Designing a minibinder for 4-hydroxy-4-methyl-2-oxoglutarate aldolase

The target is 4-hydroxy-4-methyl-2-oxoglutarate aldolase from Pseudomonadota.

Target sequence: MSSLIYEGKKMKLTTDLCDEYEEDLITGSLQLLPLQFNMYGKKRQIAGEVTTIKALEDNSMVRKTLGSKGDGRILLIDGGGSRRFALMGGDLGQVAEKNSWQGVIVFGCIRDVAELSVLDVGVWALGTCPRKSIKKNSGSINENIYIENVLISSGDYCAADEDGVIISKKKLY

Starting binder sequence: SREAALRAELESLERRIYQGNRQLNEAAADKENRHTPAGKRRMRELYEERDRLLARYYEVNQEYRAA

This is the structural model for those sequences.
């Protein structure tokens, strides 16, 4: 597949978006996440409105948020870069698919790679960890997050594919 | 206000926890830290400090969300 359809529109590659919106890269309204994410879900290209979560080794807010309707949104999880616990696995991947999330991008780790690989969602993460996170009902939903000095707010727009992850303050399509 | 004070404390704790996670990731990648008594002590100290910060973060986060 050279492209996918989102809300009746052909999805653009992140490379094409960066070329088209070069001035926005200069002003900062379009930003690149300066990280090498690995892809674990079946979708390899996603775009959508962002919902943000802070989840420091506790995935309570991740579970709560994915359990609600995604409506084609992308969940960005600030896990603080911790590699000690996984913030999601196969069960939450299935929930995300059922609730129509485009995908999940994790600044941290995930688990259950084999289960995630066949689910029709996008899953980007730093890596894997077989340990599940704790459940202390901590974290935040829709608060601003920072991933490697990139400020991300709920309501921002995201596009992700094999070449990277970009965040825009304005709608990309 | 109390909400603003809690938010400021959360932001401070988050920065310190992020720094601690980076330090732990770097130290865990260093083979000497895993093999020597001094390295093992350094790793334990880093974990203890980070875990103390996490415990405080969980407490303050709960108060902030209730506010």
């Amino acid at each position: 597949m050279s492209s996918l359809i989102y809300e009746g529109k052909k999805m653009k590659l992140t490379t094409d978006l960066c070329d088209e919106y070069e001035e926005d890269l200069i002003t900062g309204s379009l930003q690149l996440l300066p990280l090498q994410f690995n892809m674990y879900g079946k979708k390899r290209q996603i775009a959508g409105e962002v919902t943000t979560i802070k989840a420091l080794e506790d995935n309570s807010m991740v579970r709560k948020t994915l359990g609600s309707k995604g409506d084609g949104r992308i969940l960005l999880i600030d896990g603080g870069g911790s590699r000690r616990f996984a913030l999601m696995g196969g069960d939450l991947g299935q929930v995300a698919e059922k609730n129509s999330w485009q995908g999940v991008i994790v600044f941290g780790c995930i688990r259950d790679v084999a289960e995630l690989s066949v689910l029709d969602v996008g899953v980007w993460a730093l890596g894997t960890c077989p340990r599940k996170s704790i459940k202390k009902n901590s974290g935040s939903i829709n608060e601003n997050i920072y991933i490697e000095n990139v400020l991300i707010s709920s309501g921002d727009y995201c596009a992700a594919d094999e070449d990277g992850v970009i965040i825009s303050k304005k709608k990309l399509y | 206000s109390r909400e603003a004070a809690l938010r400021a404390e959360l932001e401070s704790l988050e920065r310190r926890i992020y720094q601690g996670n980076r330090q732990l990731n770097e130290a865990a990648a260093d083979k000497e830290n895993r093999h020597t008594p001094a390295g093992k002590r350094r790793m334990r100290e880093l974990y203890e400090e980070r875990d103390r910060l996490l415990a405080r973060y969980y407490e303050v986060n709960q108060e902030y969300r209730a506010a």

All structures and binding outcomes here are computed, and none has been tested by experiment.

1. How is a binder with Arg7→Lys, Leu54→Arg and Asn61→Met expected to compare with the starting design? Prediction: Binding is likely impaired. Originally, Arg7 forms a salt bridge with target Glu143, Asn61 hydrogen-bonds to the backbone of target Gly139, and Leu54 grazes target Leu56, Glu57 and Arg84. The new arginine might repel target Arg84, but the mutant cannot be placed reliably. The start remains the working design.

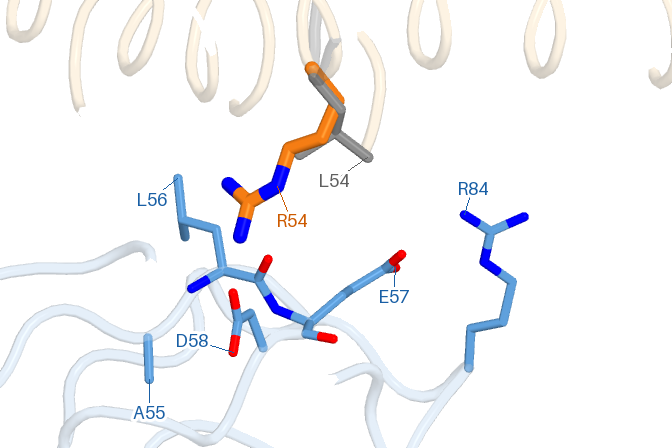
Leu54→Arg is overlaid on the earlier pose, with the old side chain gray, the new one orange, and target residues including Leu56, Glu57 and Arg84 blue. These views use one predicted model apiece and draw its polar contacts as dashes; the text follows the consensus of the predictions, so the two can differ.

2. How do Glu14→Thr, Asn21→Thr and Asn61→Leu affect the thermodynamic favourability of binding? Prediction: It goes down, and the mutant is set aside. In the working design, Glu14 pairs with target Lys54, while Asn21 and Asn61 hydrogen-bond to the target backbone at Gly80 and Gly139. Disrupting these polar links could explain the decline, although the mutant has no dependable pose to inspect.

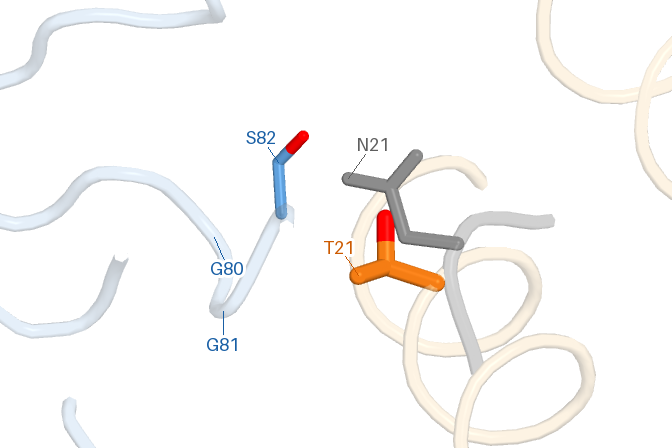
Asn21→Thr is shown beside target Gly80, Gly81 and Ser82.

3. Do Asp51→Lys, Tyr57→Ile and Arg65→Ala bring a gain in affinity? Prediction: No, they reduce it, and none is kept. Beforehand, Asp51 forms a salt bridge with target Arg84, Tyr57 rests against target Leu56, and Arg65 hydrogen-bonds to the backbone of target Asn137. Lysine would turn a charge attraction into a repulsion, and the other side chains shrink. The new contacts are uncertain, so no single replacement can be blamed.

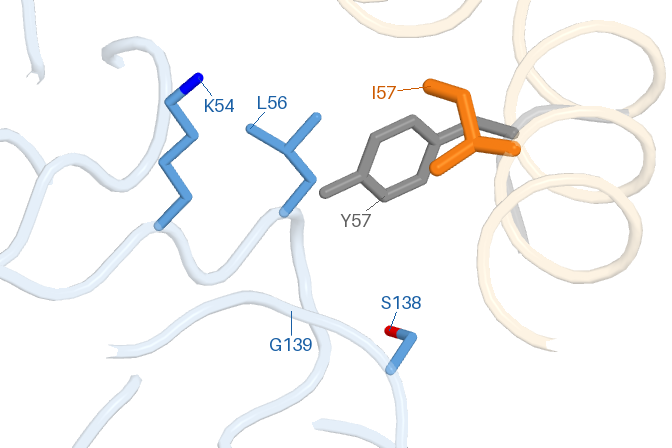
Tyr57→Ile is overlaid on the earlier pose near target Lys54, Leu56, Ser138 and Gly139.

4. Are Arg7→Thr, Glu14→Ile and Tyr47→Phe bad news for binding? Prediction: Yes, they are, and the working design stands. Arg7 and Glu14 form salt bridges with target Glu143 and Lys54, respectively, while Tyr47 only brushes target Arg84. Neutral side chains cannot supply those bridges, a plausible cost, though modelling yields no trustworthy arrangement for this mutant.

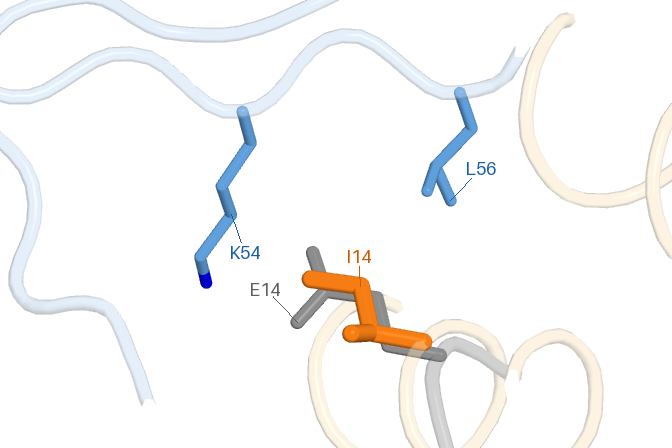
Glu14→Ile is overlaid on the earlier pose beside target Lys54 and Leu56.

5. What binding outcome is expected from Tyr18→Trp and Arg50→Val? Prediction: Likely comparable to the working design, which stays. Tyr18 contacts target Leu56, Asp78 and Gly80 and hydrogen-bonds to Asp78, whereas tryptophan keeps only the Gly80 contact. Val50 gives up a salt bridge with target Glu57 but lies against target Arg84 without arginine's like charge. Elsewhere, binder Asn21 and Asn61 lose hydrogen bonds while Glu14, Asn25 and Tyr47 gain contacts, so the effects may cancel.

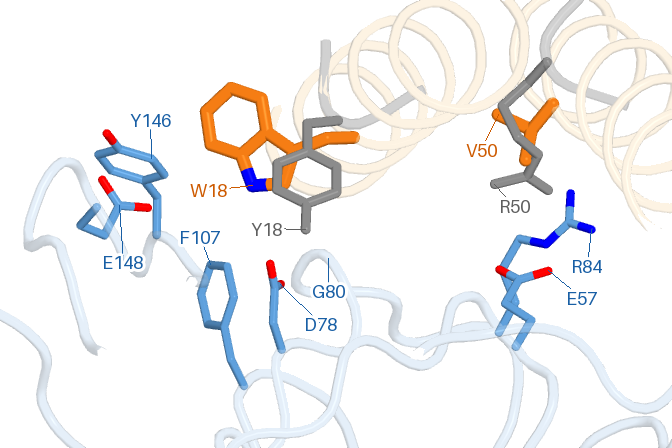
Tyr18→Trp and Arg50→Val appear with target residues including Glu57, Asp78, Gly80 and Arg84.

6. What happens to the favourability of binding with Tyr47→Asp and Asn61→Met? Prediction: It rises sharply, and this mutant becomes the working design. Where tyrosine hardly reaches target Arg84, Asp47 forms a salt bridge. Met61 stays against target Ser138 but loses the hydrogen bond to Gly139. Binder Arg50 and Leu54 also settle against target Arg84 and Glu57, respectively. The new charge pair is an appealing explanation, but neither replacement is tested alone.

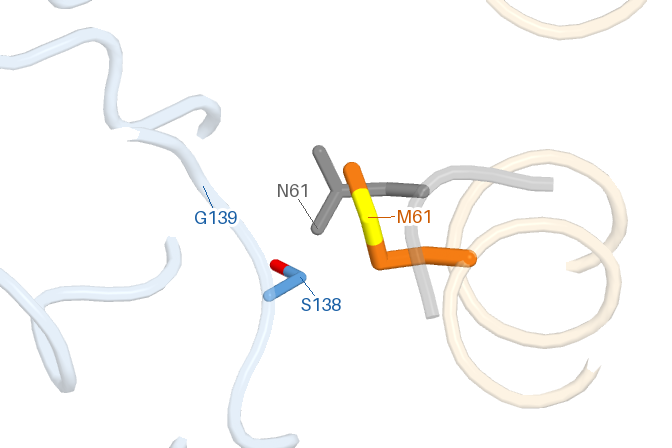
Asn61→Met is shown next to target Ser138 and Gly139.

7. Is Tyr58→Ile a gain-of-affinity replacement? Prediction: Yes, affinity improves, and Ile58 is carried forward. Isoleucine retains contact with target Ile134 and Lys136 while giving up Ser138 and a hydrogen bond to the Leu56 backbone. Meanwhile, binder Glu14 meets target Leu56, and binder Leu54 meets target Ile134. This added packing may outweigh the lost bond.

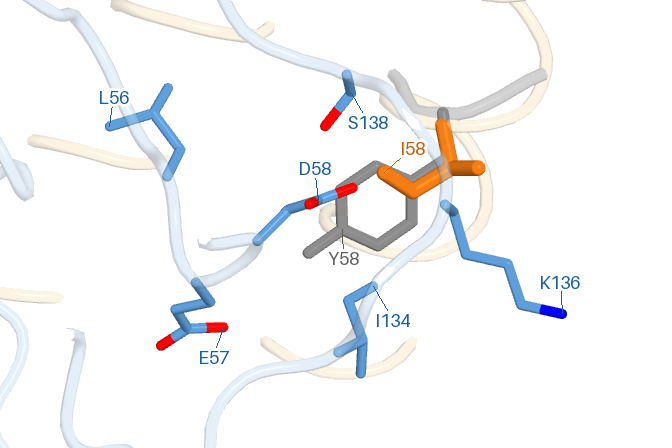
Tyr58→Ile sits among target residues including Leu56, Ile134, Lys136 and Ser138.

8. Do Leu24→Phe and Leu54→Ala spell bad news for binding? Prediction: Yes, very bad news, and both are dropped. Leu24 leans on target Arg84, but phenylalanine finds no lasting contact. Leu54 nestles against target Glu57 and Ile134, whereas alanine scarcely reaches the surface. Binder Arg50 also loses its bridge to target Glu57, although Arg7 gains one to target Glu143. Lost leucine packing at either position could account for the fall.

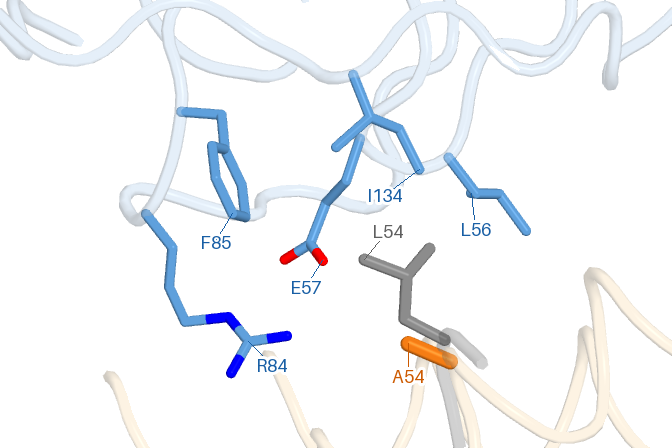
Leu54→Ala is shown with target Leu56, Glu57, Arg84, Phe85 and Ile134.

9. How is Arg50→Leu expected to compare with the working design? Prediction: Binding is likely comparable, so the mutant is not adopted. Leucine keeps the contact with target Arg84 and removes a positive charge beside it, but sacrifices the salt bridge with target Glu57. Relief of repulsion may balance the lost attraction. Binder Leu54 also trades target Ile134 for Leu56.

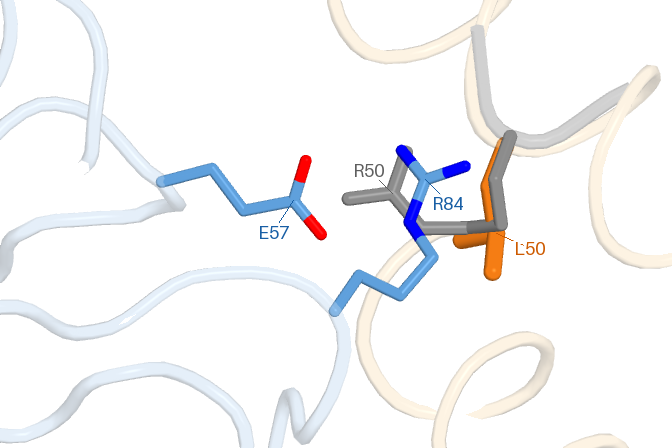
Arg50→Leu appears beside target Glu57 and Arg84.

10. How does the favourability of binding respond to Asn21→Leu and Tyr57→Val? Prediction: It falls steeply, and neither is retained. Asn21 touches target Ser82 and hydrogen-bonds to the Gly80 backbone, a bond that leucine's side chain cannot make. Tyr57 covers target Leu56, and valine offers much less surface. Either loss could matter, but the mutant's placement is too uncertain to tell.

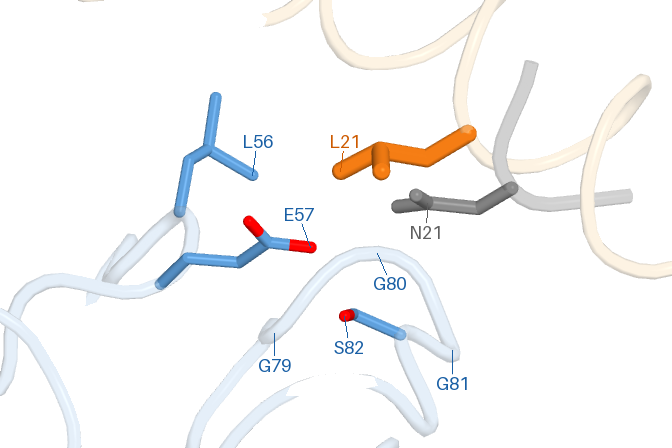
Asn21→Leu is shown near target residues including Gly79, Gly80, Gly81 and Ser82.

11. Do Arg50→Leu, Ile58→Tyr and Arg65→Gln together raise affinity? Prediction: Yes, it improves, and all three enter the working design. Leu50 again lies against target Arg84 and forgoes the Glu57 bridge. Tyr58 recovers target Ser138 and the hydrogen bond to the Leu56 backbone. Gln65 keeps arginine's bond to the backbone of target Asn137 but not to Gly139. Since Leu50 alone changes little and isoleucine earlier outranks tyrosine, the benefit may come from Gln65 or from the combination.

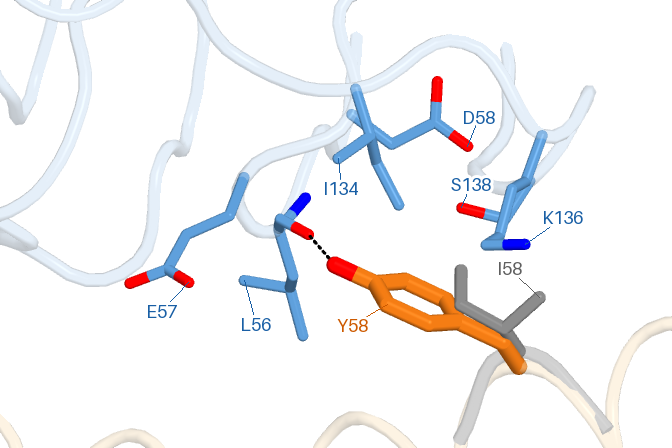
Ile58→Tyr appears with target residues including Leu56, Ile134, Lys136 and Ser138.

12. Is Tyr57→Ile on its own bad news for binding? Prediction: Yes, by a wide margin, so tyrosine stays. Its ring presses against target Leu56, which isoleucine only skims. Hydrophobic character alone seems insufficient here, and the position probably needs the reach and breadth of a ring. The same loss may contribute in mutants 3 and 10.

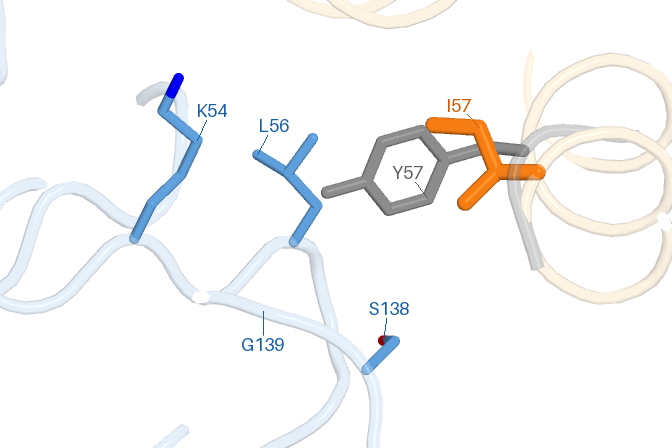
Tyr57→Ile is shown with target Lys54, Leu56, Ser138 and Gly139.

13. What is the expected outcome of Ala27→Leu with Leu54→Lys? Prediction: Binding is likely impaired relative to the working design, which is retained. Neither side chain at binder position 27 makes a persistent target contact. Lys54 gains a salt bridge with target Glu57, but loses leucine's contact with target Leu56 and brings positive charge near Arg84. Binder Ile17 also parts from target Leu56. Repulsion and lost packing may cost more than the bridge returns.

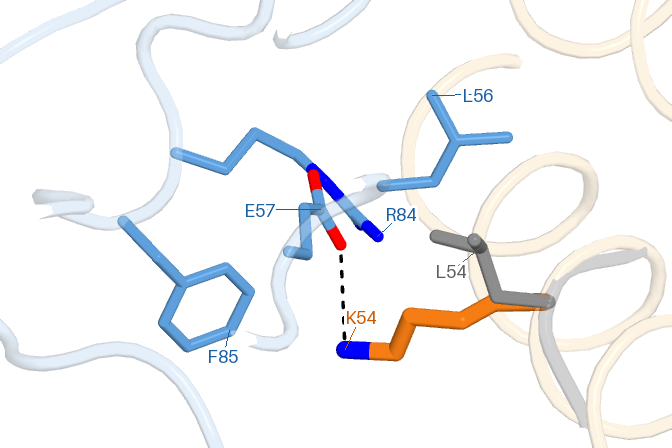
Leu54→Lys sits near target Leu56, Glu57, Arg84 and Phe85.

14. How is the favourability of binding affected by Tyr57→Phe, Tyr58→His and Met61→Gln? Prediction: It goes down, and the mutant is discarded. Phe57 still covers target Leu56. His58 preserves the bond to that residue's backbone and adds one to target Ser138, but loses Lys136. Gln61 adds hydrogen bonds to target Ser138 and the Gly139 backbone. These bonds may not repay the cost of taking polar groups out of water, though the contacts identify no clear cause.

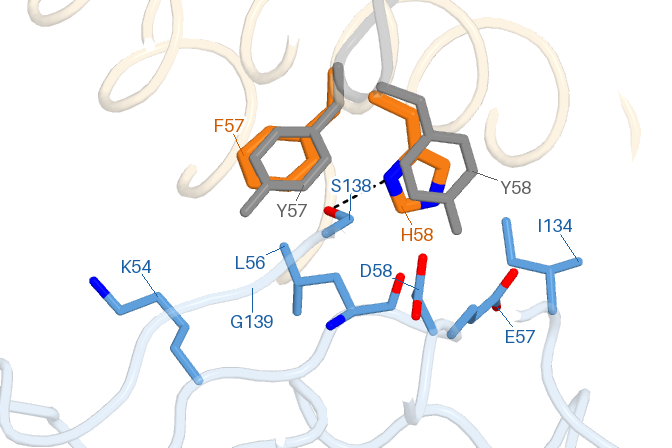
Tyr58→His and Tyr57→Phe appear with target residues including Leu56, Ile134 and Ser138.

15. Does Glu63→Ala increase affinity? Prediction: No, affinity is essentially unchanged, and Glu63 stays. Neither side chain engages the target consistently, which probably explains the tolerance. Binder Met61 picks up a contact with target Gly139, without evident benefit.

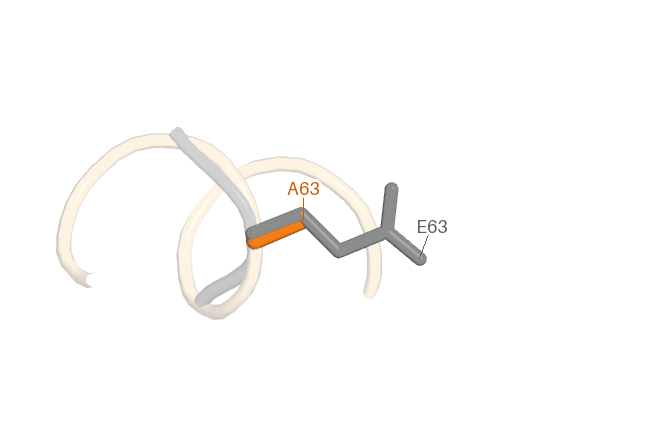
Glu63→Ala is shown with no target residue near enough to draw.

16. Would Asp47→Asn be bad news for binding? Prediction: No, neither good nor bad, and Asp47 remains. Asparagine keeps the backbone hydrogen bond with target Arg84 and exchanges the salt bridge for another hydrogen bond. A small polar side chain thus appears sufficient, which cautions against crediting charge alone for the gain in mutant 6.

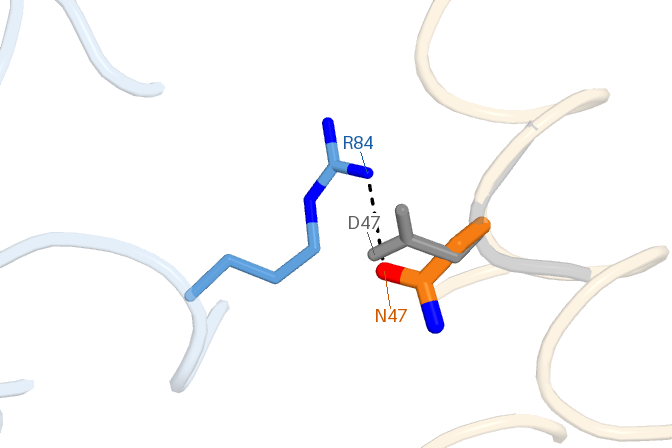
Asp47→Asn is shown beside target Arg84.

The best design overall is mutant 11, which differs from the start by Tyr47→Asp, Arg50→Leu, Asn61→Met and Arg65→Gln. It is predicted to bind far better than the start, and its interface is modelled with confidence.

Final binder sequence: SREAALRAELESLERRIYQGNRQLNEAAADKENRHTPAGKRRMRELDEELDRLLARYYEVMQEYQAA

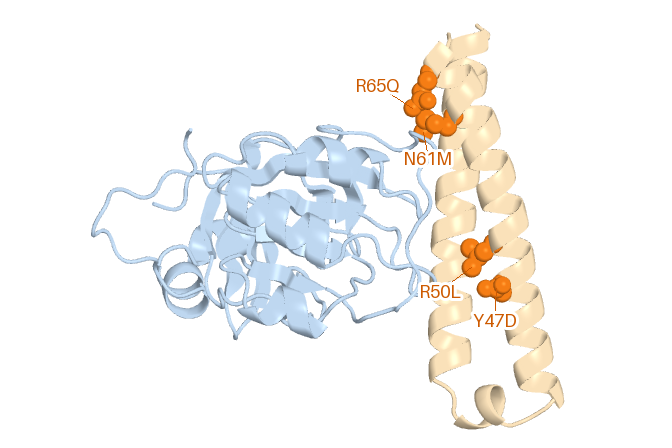
The final complex shows the target in pale blue and the binder in pale orange, with side chains that differ from the start as orange spheres.

The predictions favour a binder that surrounds target Leu56 and Arg84. Around target Leu56, the clearest preference is for a large aromatic side chain at binder position 57, accompanied by Ile17 and Leu54. Position 58 can reach target Ile134 and Lys136 with tyrosine or isoleucine. Around target Arg84, the favoured binder has aspartate or asparagine at 47, aspartate at 51, and leucines at 24 and 50, although arginine at 50 fares similarly.

The best model also keeps salt bridges from binder Arg7 and Glu14 to target Glu143 and Lys54, and hydrogen bonds from binder Tyr18, Asn21 and Asn25 to target Asp78, Gly80 and Gly81. Binder Met61 and Gln65 meet target Ser138 and Asn137. None of these positions is tested singly.

The predictions argue most directly against a short, branched side chain at binder position 57. Combined replacements also suggest avoiding positive charge at 51 or 54, alanine at 54, and the loss of the polar links at 7, 14 and 21.